Mutating a minibinder against a Pandoraea LuxR family regulator

The target was a LuxR family transcriptional regulator from Pandoraea.

Target sequence: MTIKVIIADDHPIVRLGIRLMLKDRLNVEIVGEASDSSELIAQLGKMPCDVIITDYSMPGGSYKDGLYLISYIRRYYPDVKVVVLTMLENLAILRSMLKLGVHSILSKSDDQERIAEAVTVVADGSHYVPATLAARLNQASSDESWGGEAPLLSAREVEVVRLFVSGMTITEIAARLNRSIKTVSSQKNNAMRKLGIGRDVDLYKYATRSGIG

Starting binder sequence: MRVFIVEVRVEDARGRTRRETVEFPPDDDEPVPLAIARNLAIGTFRIFGLDVIHVYRVRERRV

Predicted complex (target, then binder):
């Protein structure tokens, strides 16, 4: 029996990468691709699908994205298995995905090579959850205050942190945002001070885990 | 790569029971102890809203 898969991500290069990872699997057929929630839901209504591989964030669609889209799919397409492939590391959001019945969560940065395995496992009715993620989520259930006392970063500070943790230099960020290098540096430093973070490596960890990046 | 597989019986909020399986690929080449895999499964199903009432099997396979 061939596993019918729809790939949903608003970045064509990500969809290409997923297609290449699946191309040699004789038991897998990619029956559709979607760049937003409107396209994904339209395809789910028109064709048989066993598994979707979806990003968490796909702006611009009528069914939104994130937890709302996942909840919609779980409610109206309960037989479809859901694999989320994401850069997101916010543990509260990742935990909410599992509560909604997502069958697998994979990191775009750490787990890309596992996509074909995850598809096969979830299509067979099993859950496929990386051990470190499962351990982190179990630990986070005892830490109820994740993000509850997090300092409010300004919109400008969030913007700078996102770009910095994506690999941009302060000079590049300044050019991108039409701000002085001094302003961008100050915004980064203020964000780090508000977060109690003294090292750039810890800023990367925070941004990844909090969902800013 | 070694994947740890835990087969369980779970109970939902309505008291219905069923058999479930979860697979845990490791993050690196270090083996995950089987006792840790059991506890991971119990905690993971609790996040799903399911209580593990019996563990049938903890095993591993190669990918």

All structures and binding effects described here were computed, and none was measured.

1. For binding to the target, L40F was predicted to be detrimental. In the starting binder, L40 sat in the first helix and rested against the target's A131, A134 and A135. With phenylalanine there, the binder could not be placed reliably. These alanines probably let the helix approach too closely to leave room for a rigid ring. The starting binder remained the working design.

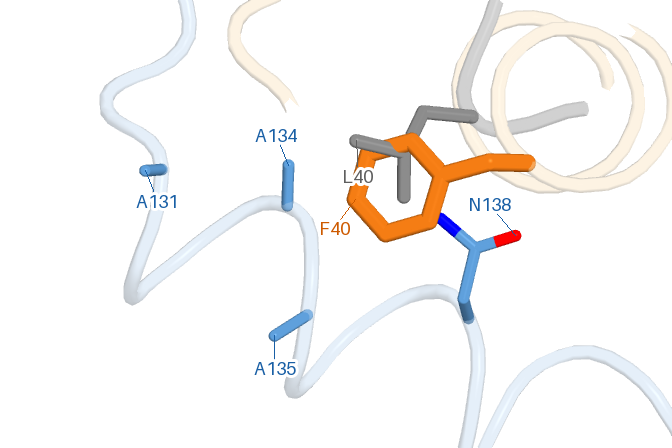
L40F is shown with the old side chain in gray, the new one in orange, and target residues A131, A134, A135 and N138 in blue. These views use one predicted model apiece and draw its polar contacts as dashes; some don't hold up in repeat predictions, and the text doesn't count them.

2. The predicted affinity with I47W marked a decline from the working design. I47, in the same binder helix, had lain against the target's R95, L98 and L137, whereas the tryptophan design yielded no dependable model of the complex. The indole may have been too bulky for this patch. Isoleucine was kept.

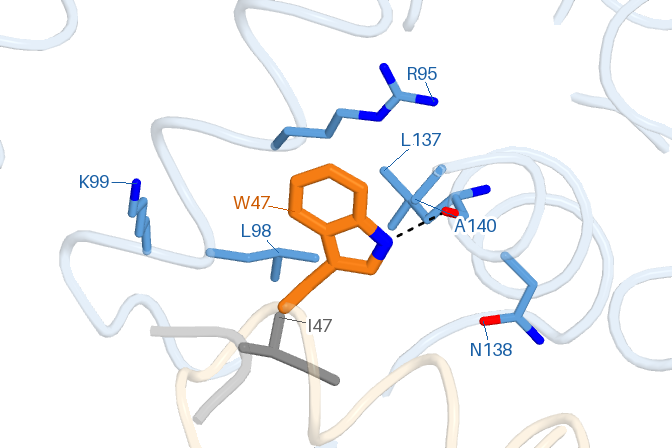
I47W is shown with target residues R95, L98, K99 and L137.

3. P26A improved predicted binding. P26, at the end of the binder's second strand, had made a backbone hydrogen bond to the target's R114, while alanine only grazed R114 and A131. Elsewhere, binder M1 gained contact with target E113 and E117, and binder P25 with target V129. The binder's D27 lost a hydrogen bond to target T132 but escaped the like charge of target D111. Removing the proline ring may have let the strand settle more comfortably. P26A entered the working design.

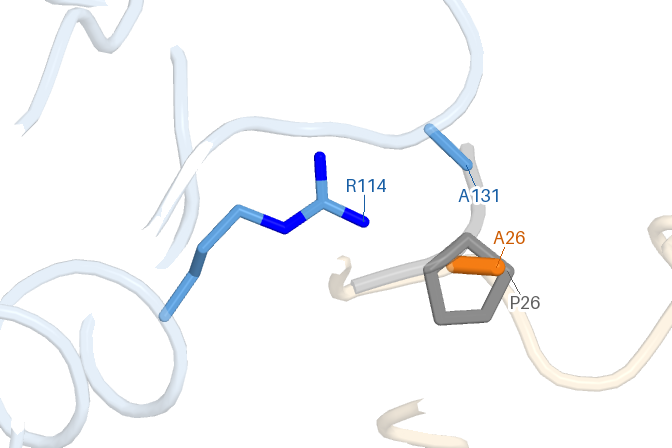
P26A is shown with target residues R114 and A131, with the old binder laid onto the new pose.

4. Compared with the working design, P33N produced much tighter predicted binding. This binder loop proline had touched the target's G196 and I197, outside the main site, and asparagine made no lasting target contact. Binder E30 came to rest on target T132, while binder M1 lost contact with target E117. A more flexible loop may have helped, although the contacts alone did not explain so large a gain. The working design now carried P26A+P33N.

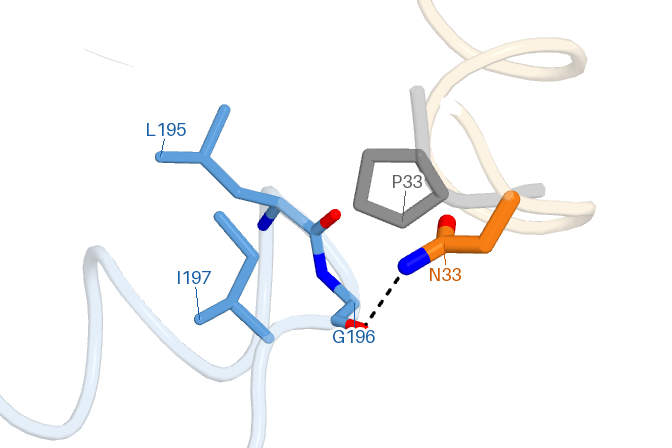
P33N is shown with target residues L195, G196 and I197.

5. The modelled interface after I47R was plausibly far less stable. Isoleucine had packed against the target's L98 and L137. Arginine touched R95 and L98 and formed hydrogen bonds with the target backbone at K99 and L137, but it gave up the packing on L137 and put a positive charge beside R95. Repulsion and lost hydrophobic contact probably outweighed the new bonds, and the mutation was dropped.

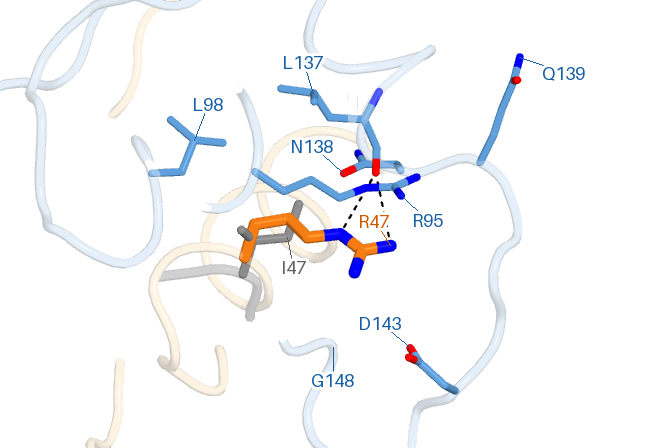
I47R is shown with target residues R95, L98, L137 and N138.

6. The F45S design was set against the working design, and its predicted binding was far inferior. F45, in the binder's first helix, had only brushed the target's H127, and serine held no persistent contact. However, the binder shifted, and its V22, E30 and V63 lost contact with target H127, T132 and E113, respectively. The ring may have braced the binder's own structure, a role that target contacts would not reveal. F45 stayed.

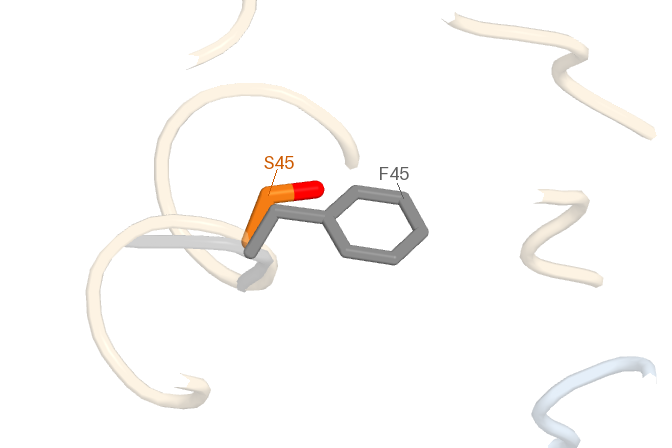
F45S is shown with the old binder laid onto the new pose and no target residue near enough to draw.

7. For target binding, A26K was predicted to be strongly detrimental. Alanine had sat just within reach of the target's R114 and A131, and with lysine no trustworthy binding arrangement emerged. A long, positive side chain may have crowded this strand end or been repelled by R114. The working design kept A26.

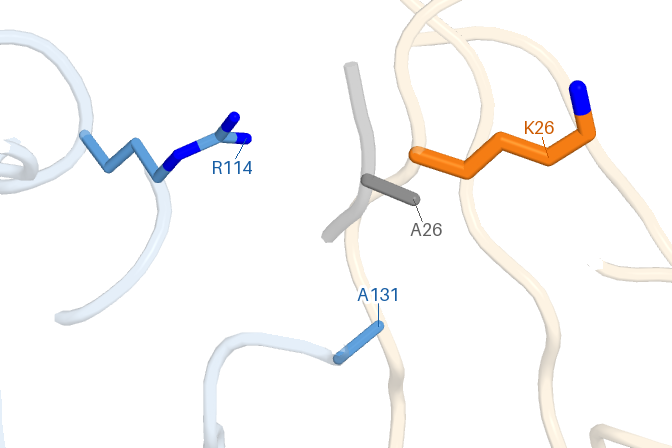
A26K is shown with target residues R114 and A131.

8. With I47D, the computed affinity declined from that of the working design. Aspartate touched the target's R95 and L98, formed a salt bridge with R95 and made a backbone hydrogen bond with K99, but lacked isoleucine's packing on L137. The complementary charge may explain why it fared less badly than arginine. Together, the three replacements suggested that this position preferred a compact hydrophobic side chain, and I47 was retained.

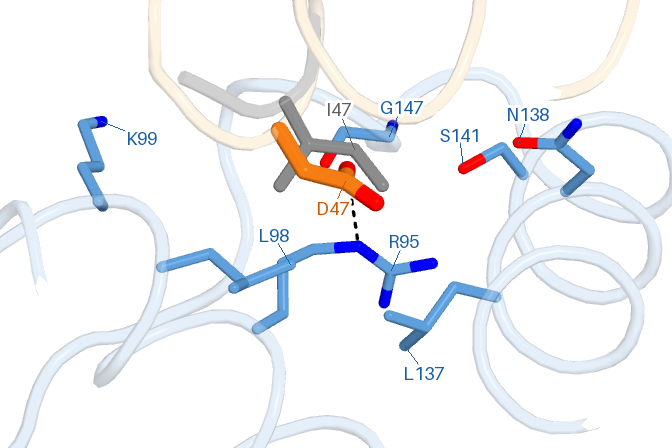
I47D is shown with target residues R95, L98, K99 and L137.

9. F48M improved predicted binding. At this position in the binder's first helix, phenylalanine and methionine both lay against the target's L98 and H127, so the contacts did not account for the difference. The flexible methionine may have fitted between them better than a flat ring while remaining hydrophobic. The working design became P26A+P33N+F48M.

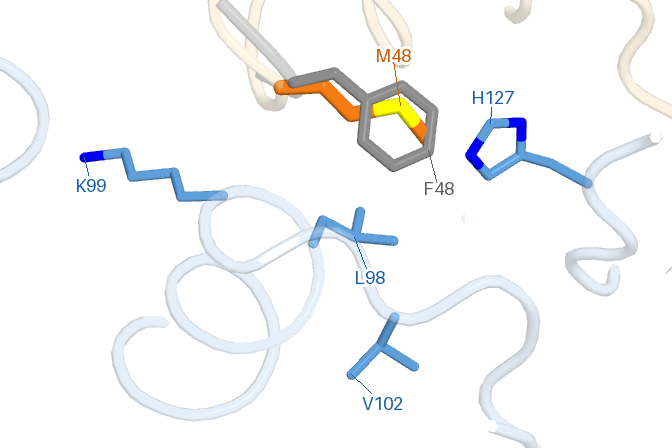
F48M is shown with target residues L98, K99, V102 and H127.

10. T21S, when compared with the working design, produced roughly equivalent predicted binding. Threonine, in the binder's second strand, had packed against the target's S126, and serine formed a hydrogen bond with it instead. Both kept the backbone hydrogen bond to target H127. One small interaction apparently compensated for the other, and the mutation was not carried forward.

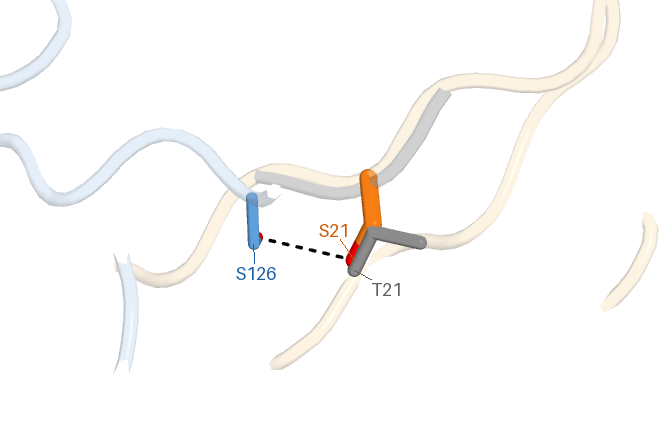
T21S is shown with target residue S126.

11. After E23Y, the modelled interface was plausibly about as stable as before. E23, also in the binder's second strand, had touched the target's V121 and sat near the like charge of E117. Tyrosine removed that charge, kept V121 and added contacts with target S126 and Y128, though binder V63 lost contact with target E117. The backbone hydrogen bonds to target H127 and V129 persisted and probably mattered more than the side chain. E23 stayed.

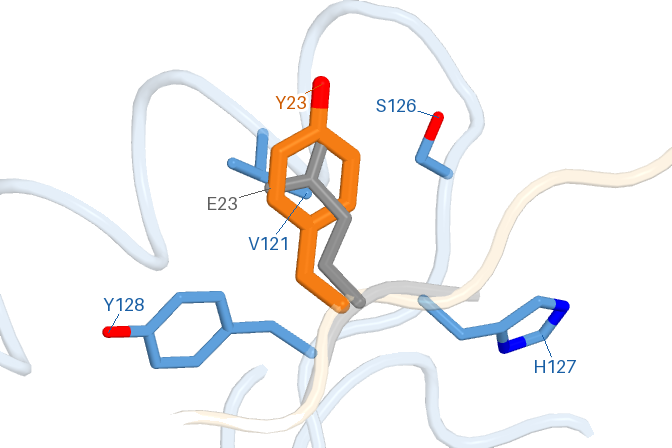
E23Y is shown with target residues V121, S126, H127 and Y128.

12. Set against the working design, F24L was practically indistinguishable in predicted binding. From the binder's second strand, phenylalanine had covered the target's V129, A131 and A134. Leucine reached only V129 and A131, while binder V22 gained contact with V129. A smaller hydrophobic residue seemed sufficient, perhaps with help from that neighbour. The working design kept F24.

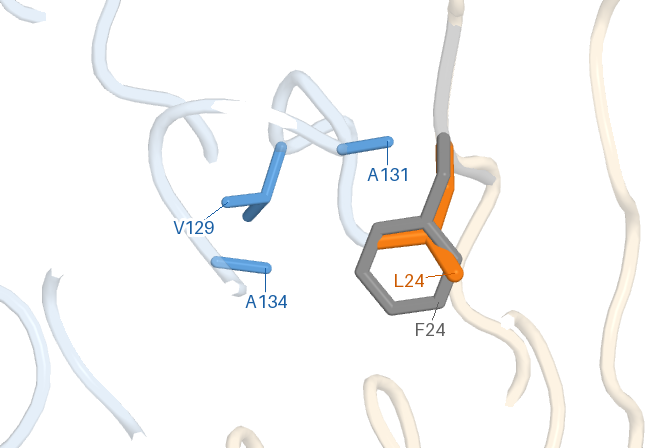
F24L is shown with target residues V129, A131 and A134, with the old binder laid onto the new pose.

13. For binding to the target, P25M was computed to be detrimental. This binder strand proline had nestled against the target's R114, Y128, V129 and P130, with a backbone hydrogen bond to A131. Methionine kept most of this but exchanged the packing on V129 for a backbone hydrogen bond. The binder also shifted, and its E23 came against target Y128. Proline's compact ring may have seated the strand better, and it was retained.

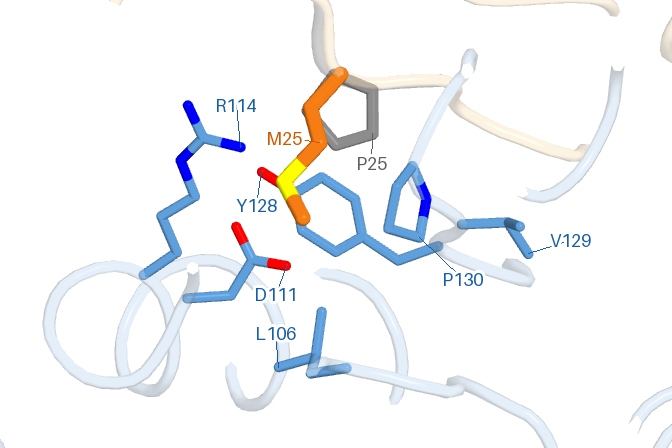
P25M is shown with target residues R114, Y128, V129 and P130, with the old binder laid onto the new pose.

14. The predicted affinity with E23M showed no real departure from the working design. Like glutamate, methionine touched the target's V121 and paired through its backbone with H127 and V129. The like charge near target E117 disappeared, but binder V63 lost contact with target E113 and E117. As with tyrosine, removing the charge brought no net gain, suggesting that the repulsion was mild or that other losses offset its relief. The mutation was left out.

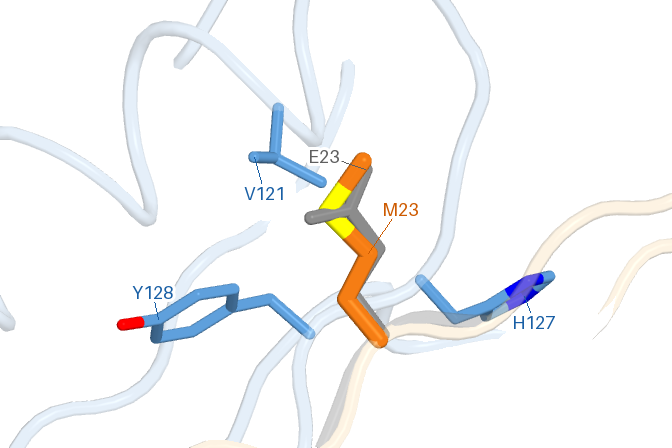
E23M is shown with target residues V121, H127 and Y128.

15. V32M had essentially no effect on predicted binding. Valine, in a binder loop, had scarcely reached the target's A131, whereas methionine packed against it. Such a small contact may only have repaid the cost of ordering a flexible side chain. V32 stayed.

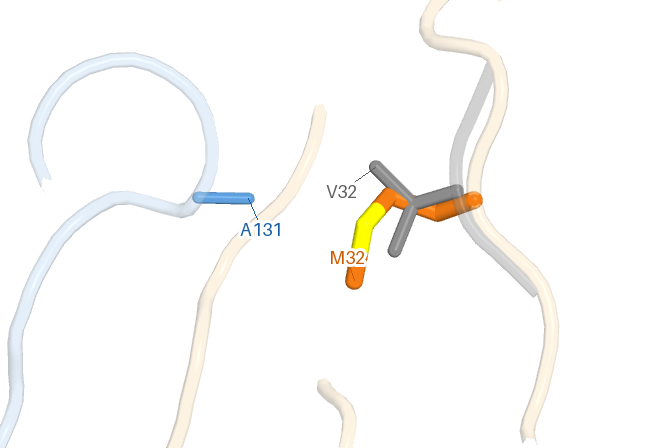
V32M is shown with target residue A131.

The best design overall carried P26A+P33N+F48M. Its predicted binding ranked far above that of the starting binder, and its interface was modelled with confidence.

Final binder sequence: MRVFIVEVRVEDARGRTRRETVEFPADDDEPVNLAIARNLAIGTFRIMGLDVIHVYRVRERRV

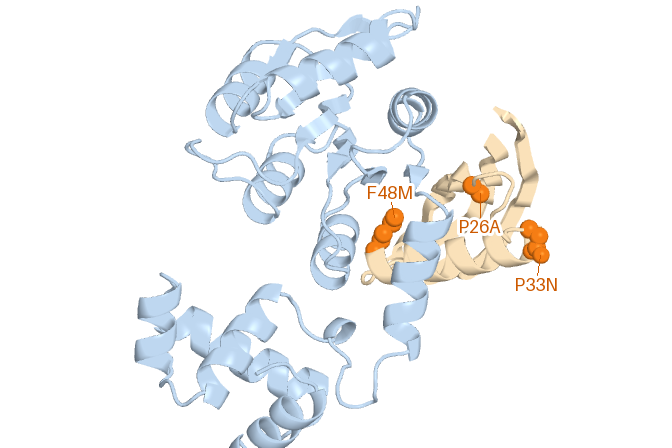
The whole final complex is shown with the target in pale blue, the binder in pale orange, and the side chains changed by P26A+P33N+F48M as orange spheres.

The predictions favored a binder whose second strand paired with the target backbone, through binder positions 21, 23 and 25 and target H127, V129 and A131. Position 21 accepted threonine or serine, position 23 glutamate, tyrosine or methionine, and position 24 either phenylalanine or leucine. The prolines had to be judged individually: proline did better than methionine at 25, while alanine was preferred at 26 and asparagine at loop position 33.

On the binder's helix, the predictions favored medium-sized hydrophobic side chains: leucine at 40 against target A131, A134 and A135, isoleucine at 47 against target R95, L98 and L137, and methionine at 48 against target L98 and H127. They also favored phenylalanine over serine at 45, despite its slight target contact. They argued against bulky aromatic rings at 40 and 47, a charge of either sign at 47, and lysine at 26 beside the target's R114.